# Side-chain replacements in a nanobody designed against an SRPBCC family protein

The target is an SRPBCC family protein from Azospirillum, possibly a single domain of it: MRKLFAATAALLLTAAPALAAPAKATKSTQVTESVRLSVPVDQVWPSVGPFCGLSDWHPAVEKCELRQDAKGQLRLITVKGGGVIEERLLSASDTQHRITYSILSSLLPVKDYTATLSATPSGKGTKLVWTARFTPNGASEAEAKKVISGIFTSGFDGLKQRLGAQ

The starting nanobody, numbered sequentially rather than by an antibody scheme: QVQLVESGGGLVQSGDSLRLSCTASGRIDDFFIIGWYRQAPGKRRELVADIWFGVLPIYADSVKGRFTISRDNTKDTVYLQMNSLKPEDTAVYYCNAVDSKTGGDYWGKGTQVTVSS

Modelled complex:
Amino acid sequence: MRKLFAATAALLLTAAPALAAPAKATKSTQVTESVRLSVPVDQVWPSVGPFCGLSDWHPAVEKCELRQDAKGQLRLITVKGGGVIEERLLSASDTQHRITYSILSSLLPVKDYTATLSATPSGKGTKLVWTARFTPNGASEAEAKKVISGIFTSGFDGLKQRLGAQ
Amino acid sequence: QVQLVESGGGLVQSGDSLRLSCTASGRIDDFFIIGWYRQAPGKRRELVADIWFGVLPIYADSVKGRFTISRDNTKDTVYLQMNSLKPEDTAVYYCNAVDSKTGGDYWGKGTQVTVSS
């Protein structure tokens, strides 16, 4: 005589906690930061133009690693304190001194993020402009803008120190 | 030089709460990251919780829903509220900060947390 053991697996479906009805910002926002450096563009751009050059000048960056996939070049940025930011190079011009990139993954409170960093002559020196466009995600608009602005201004402070400028 | 001083560690029972404090000798607004790591005996040091740019809290999965990081800029202090403590939370807890301008990486000396069964 066969003894049938009926194993009843009770699947406890725990509903994921509903996020509080978000005041979800569906529209994009923008952060722009600029700095003037006392050195000419030709002395600035060798630090700024290479896609992983930021590991040499941005104080928040522990290391940067270039990667290539079917869609082109990307960088893996290891941040001091932990975390990895993965970014896609969208365009670069060493003659116009401009790079444009997007974020593929990060812990930053943004989505649909695109940014441009550019250098132009300013008197005998250089004006750097860093602009990002993004939708806030996982934080308020003000909080997300503060994080991105802090990244940009910290990077400019690092460039000043590296180049002995200003 | 920046100094970070932890306090509030101790011996507690499983299920208890404890609050850690980390006081900086400088302004905590000068750090893009400030928060807490822990190291249990024989284990690697691991992230517990960080605040990025004063506004974005990041938690390790093992502490989400139990631990809360917060800050008080008027006292240049960061807090870690630890609720529902478990024996596996037993570790030395270190304050860590990274300077926004220099990337200087600062560590406190640590405070022991021991959670008995």

All structures and outcomes here are computed predictions about the binding interface, not measurements.

## Ser100Arg and Lys101Leu

With Ser100Arg and Lys101Leu in CDR3, the variant ranks lower than the starting design, which remains the baseline. Arg100 trades serine's backbone hydrogen bond to the target's Ser154 for a hydrogen bond to Thr153 and a salt bridge with Asp157. Leu101 still rests against Asp157 but lacks lysine's salt bridge. A hydrocarbon beside that carboxylate may be the cost, though the replacements are not separated here.

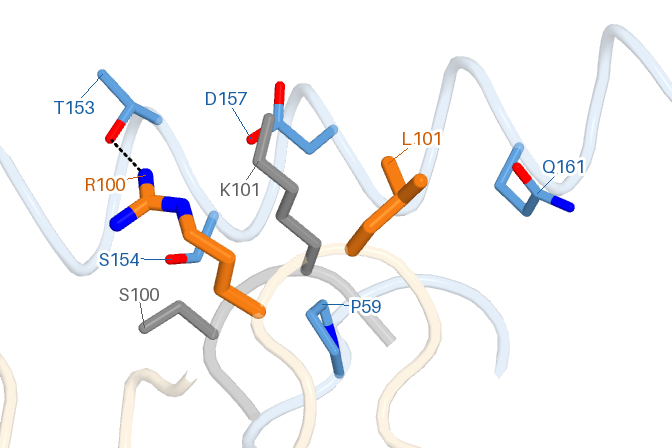
Ser100Arg and Lys101Leu near the target's Thr153, Ser154 and Asp157, with old side chains gray, new ones orange and target residues blue. These views use one predicted model apiece and draw its polar contacts as dashes; the text follows the consensus of the predictions, so the two can differ.

## Phe53Ala

Phe53Ala, in CDR2, weakens the modelled interaction. Phenylalanine covers Val147, Gly150 and Ile151 on a target helix, whereas alanine reaches only Lys146 and Val147. The binder's Phe32 picks up Gly150 and Ile151, apparently without compensating, and Ser100 loses its hydrogen bond.

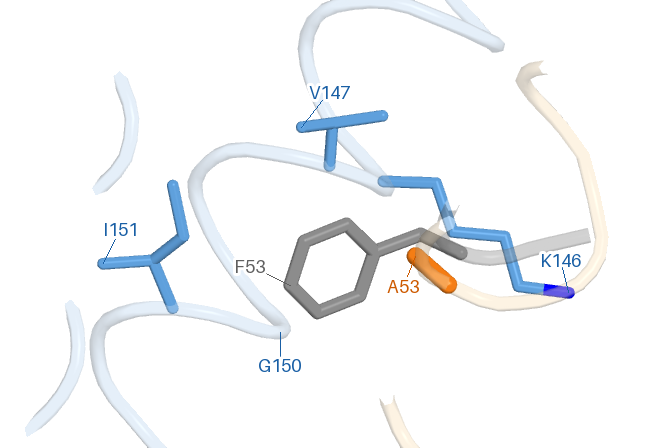
Phe53Ala beside the target's Lys146, Val147, Gly150 and Ile151.

## Phe53Lys and Ser100Thr

Combining Phe53Lys with Ser100Thr is predicted to be very harmful. No reliable binding arrangement emerges, so the new contacts are unknown. Lysine would bring a charge to the nonpolar patch under the ring, a plausible problem, but threonine may contribute too.

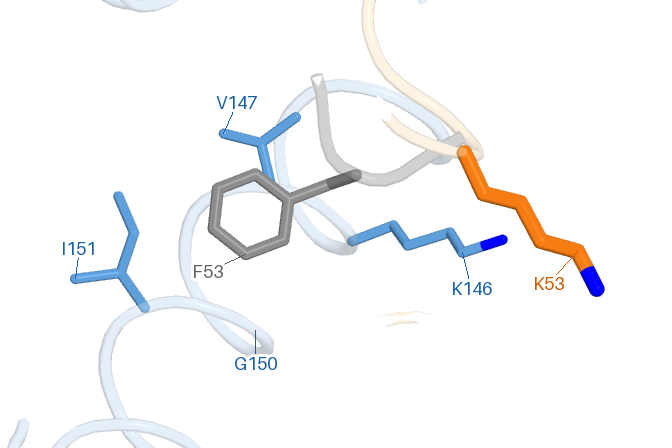
Phe53Lys laid onto the baseline's pose, near the target's Val147, Gly150 and Ile151.

## Trp52Pro

The variant with Trp52Pro in CDR2 ranks far lower. Tryptophan lies against the target's Val79 and Leu108, and with proline the nanobody cannot be placed with confidence. Proline both removes a broad hydrophobic surface and restricts the backbone, and either could matter.

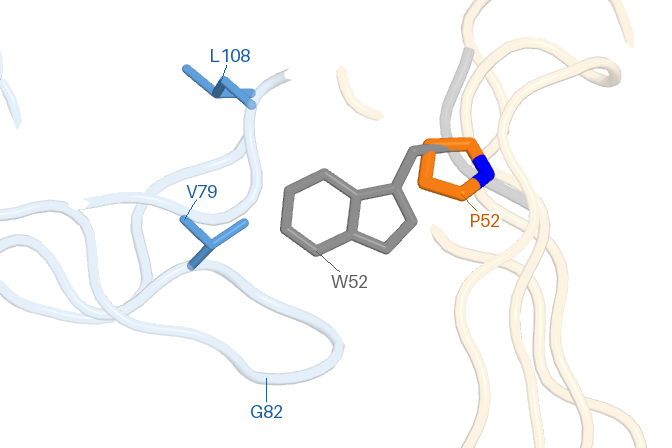
Trp52Pro superimposed on the baseline's pose, with the target's Val79, Gly82 and Leu108.

## Phe32Tyr and Val55Asn

The modelled interface deteriorates with Phe32Tyr in CDR1 and Val55Asn in CDR2. Phe32 sits against the target's Ala60 and Val79, but tyrosine finds no stable partner. Asn55 only grazes Glu143 and Lys146, where valine nestles. The nanobody shifts, gaining contacts that include a salt bridge from its Asp30 to Lys146, while its Ser100 and Lys101 lose others. Added polarity at either position could be responsible.

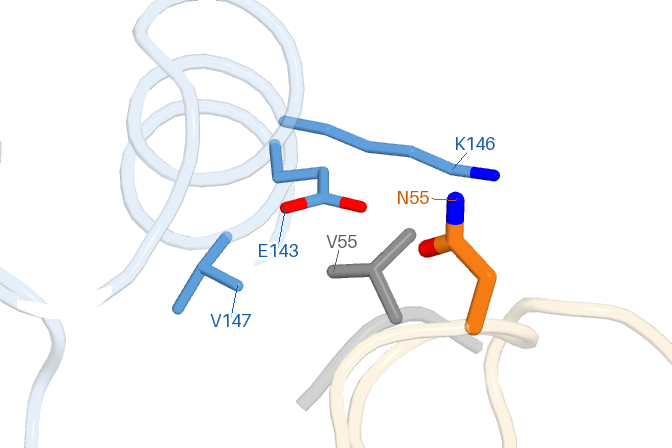
Val55Asn next to the target's Glu143, Lys146 and Val147.

## Phe32His and Ser100Phe

Together, Phe32His and Ser100Phe rank about level with the baseline, which stays. His32 leaves the target's Ala60 and Val79 and just brushes Ser154. Phe100 gives up serine's hydrogen bond but covers Pro59, Ala60 and Ser154, so one ring may be making up for the other. Elsewhere, small packing gains come with looser contact at the binder's Lys101 and a like-charge approach of its Asp105 to the target's Glu62.

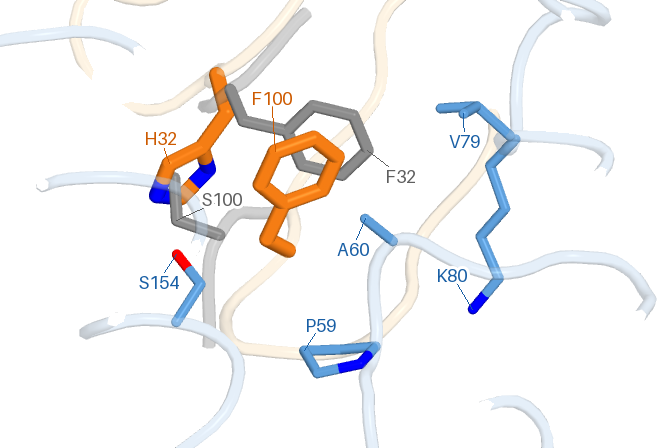
Phe32His and Ser100Phe among the target's Pro59, Ala60, Val79 and Ser154.

## Asp50Asn and Ser100Arg

Asp50Asn in CDR2, paired with Ser100Arg, is predicted to bind better and becomes the baseline. Aspartate hardly reaches the target's Gly81, while asparagine, whose neutral amide can donate a hydrogen bond, bonds to its backbone. Arg100 keeps the backbone bond to Ser154 and adds a hydrogen bond to Thr153. The binder's Phe32 also gains Lys80, and its Leu56 gains Val147. Neither replacement is tested alone, so the credit belongs to the pair.

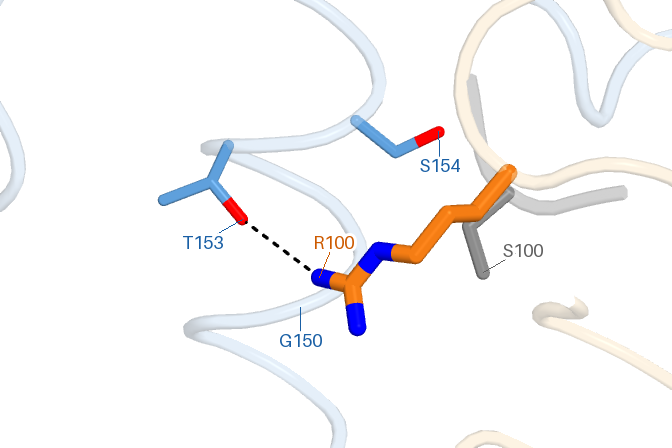
Ser100Arg alongside the target's Gly150, Thr153 and Ser154.

## Thr102His

Thr102His in CDR3 ranks lower. Threonine only skims the target's Pro59 and Gln161, and histidine both lies against Gln161 and hydrogen-bonds to it. However, three binder residues lose contacts: Phe32 with Lys80, Arg100 with Ser154, and Lys101 with Asp157. The local gain seems to unsettle the surrounding fit.

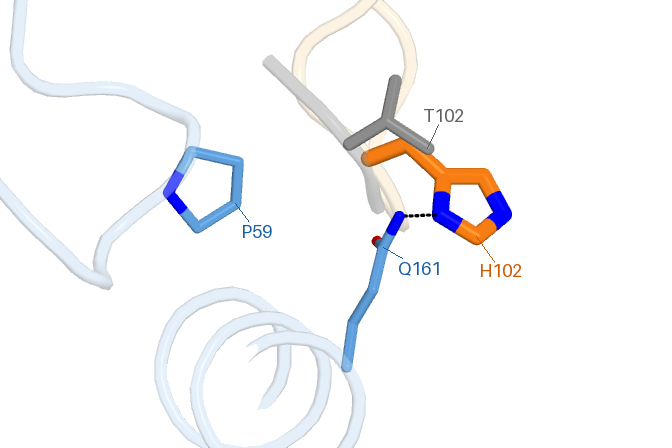
Thr102His with the target's Pro59 and Gln161.

## Phe53Tyr, Lys101Leu and Thr102Ile

A variant carrying Phe53Tyr, Lys101Leu and Thr102Ile is predicted to bind worse. Tyr53 preserves the ring's packing and adds a hydrogen bond to the target's Ser154. Ile102 settles against Gln161, but Leu101 leaves Asp157 and scarcely meets Pro59. The binder's Arg100 again loses its backbone bond, and Phe32 swaps Lys80 for Pro59, suggesting a disturbance around CDR3.

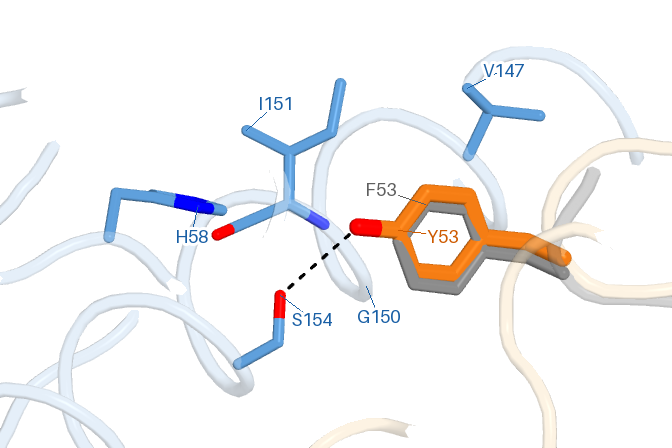
Phe53Tyr with the target's Val147, Gly150, Ile151 and Ser154.

## Gly103Asn

Gly103Asn in CDR3 makes the modelled interaction much weaker. The backbone hydrogen bond to the target's Lys80 survives, yet the binder's Phe32, Arg100 and Lys101 lose the same contacts as with Thr102His. The contacts alone do not explain so large a drop. The loop may need glycine's small size or backbone freedom.

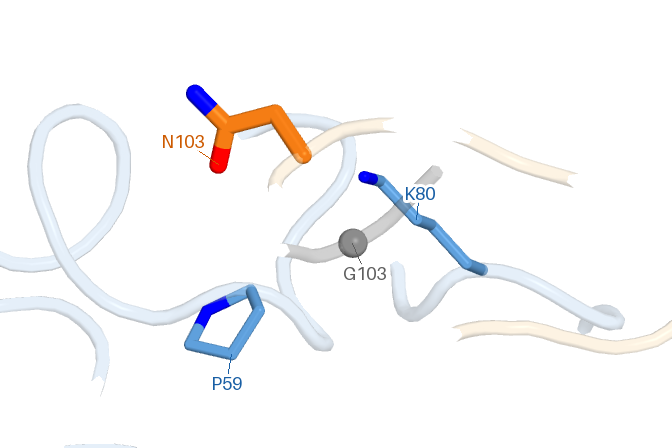
Gly103Asn near the target's Pro59 and Lys80.

## Phe53Tyr

On its own, Phe53Tyr improves the modelled interface and is carried forward. The ring still covers the target's Val147, Gly150 and Ile151, and tyrosine adds hydrogen bonds to Ser154 and the Gly150 backbone. These appear to outweigh the lost bond between the binder's Arg100 and Thr153. The earlier triple variant's decline therefore points to Lys101Leu, Thr102Ile or both.

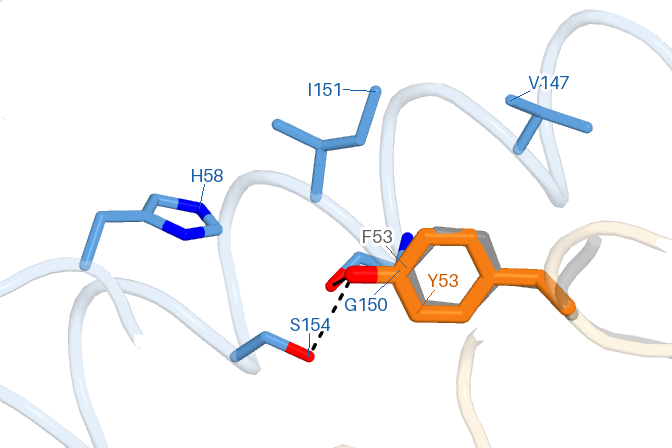
Phe53Tyr against the target's Val147, Gly150, Ile151 and Ser154.

## Leu56Arg and Gly103Met

With Leu56Arg in CDR2 and Gly103Met, the design ranks far lower. It has no dependable pose to inspect. Arginine would put a charge where leucine meets the target's Pro109 and Val147, and methionine adds bulk where glycine bonds to Lys80. Either could be disruptive.

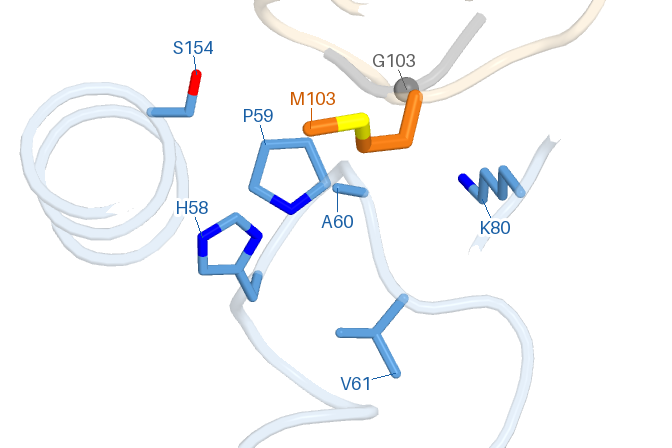
Gly103Met laid onto the baseline's pose, near the target's Pro59, Ala60 and Lys80.

## Phe32Leu, Leu56Pro and Gly103Val

Phe32Leu, Leu56Pro and Gly103Val are jointly predicted to bind far worse. The complex is too uncertain to assign contacts. Leu32 removes the ring lying on the target's Ala60, Val79 and Lys80, Pro56 constrains CDR2, and Val103 puts a branched side chain in glycine's place. Their shares are unknown, although Gly103Asn shows that changing the glycine can be costly by itself.

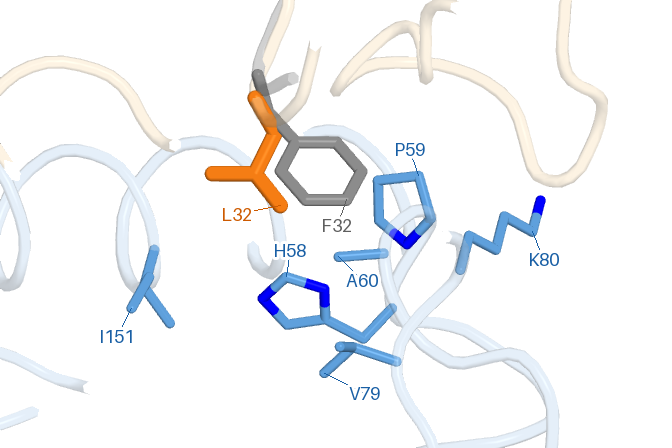
Phe32Leu beside the target's Ala60, Val79 and Lys80.

## Ile33Leu, Val98Ile and Lys101Ser

The modelled interaction gets stronger with Ile33Leu in CDR1 and Val98Ile and Lys101Ser in CDR3, and all three join the baseline. Leu33, like isoleucine, is only marginally in contact with the target's Lys80 and Gly81. Ile98 rests on Lys80 as valine does. Ser101 stays against Asp157, hydrogen-bonds to it and adds a backbone bond to Gln161, while the binder's Arg100 regains Thr153. Serine's polar contacts are the most visible explanation, but no variant isolates them.

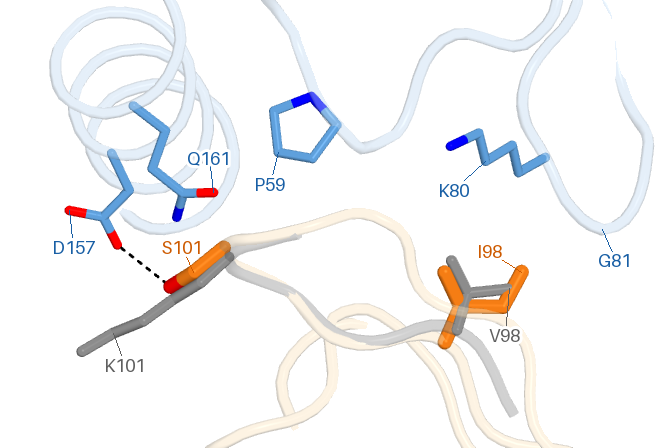
Val98Ile and Lys101Ser with the target's Lys80, Asp157 and Gln161.

## Tyr53Thr

Tyr53Thr ranks far lower, leaving the baseline unchanged. Threonine touches the target's Val147 and Gly150 but loses Ile151 and tyrosine's hydrogen bonds. The binder's Phe32 takes up Ile151 and Ser154 at the expense of Val79 and Lys80, and its Val55 loses Glu143. A hydroxyl seems to be of little use here without a ring to fill the space and position it.

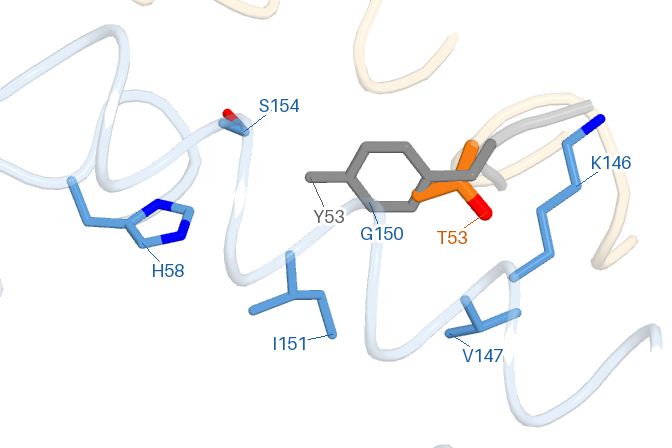
Tyr53Thr beside the target's Val147, Gly150, Ile151 and Ser154.

## The resulting design

The best design carries Ile33Leu, Asp50Asn, Phe53Tyr, Val98Ile, Ser100Arg and Lys101Ser. It ranks far higher than the start, and its interface is predicted with confidence.

Its sequence: QVQLVESGGGLVQSGDSLRLSCTASGRIDDFFLIGWYRQAPGKRRELVANIWYGVLPIYADSVKGRFTISRDNTKDTVYLQMNSLKPEDTAVYYCNAIDRSTGGDYWGKGTQVTVSS

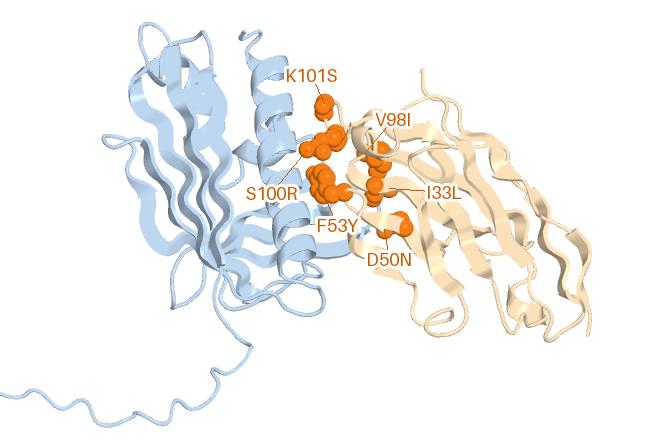
The final complex, with the target pale blue, the binder pale orange and side chains that differ from the start as orange spheres.

## What this target wants from a binder

The predictions favor an aromatic ring at binder position 53, over the target's Val147, Gly150 and Ile151. Tyrosine does best of those tried, adding hydrogen bonds to that helix. Around it, the best design keeps hydrophobic side chains: Trp52 on the target's Val79 and Leu108, Phe32 on Ala60, Val79 and Lys80, Val55 on Glu143 and Lys146, Leu56 on Pro109 and Val147, and Ile98 on Lys80.

Polar contacts complete the modelled interface. The binder's Arg100 bonds to Thr153 and Ser154, and Ser101 to Asp157 and Gln161, so position 101 appears to suit a polar side chain without needing a charge. Gly103 bonds to Lys80, and framework Tyr37 to the Gly81 backbone. Asn50 arrives in a favorable pair, although its own bond to Gly81 is not evident in the final model. One untested repulsion remains, between the binder's Arg71 and the target's Lys146.

The predictions argue against small side chains at 53, proline at 52, histidine at 102 and replacing Gly103. Leucine at 101, lysine at 53 and the replacements at 55 and 56 appear only in unfavorable combinations, so the evidence against each is less direct. Throughout, a new contact should be weighed against those its neighbors lose.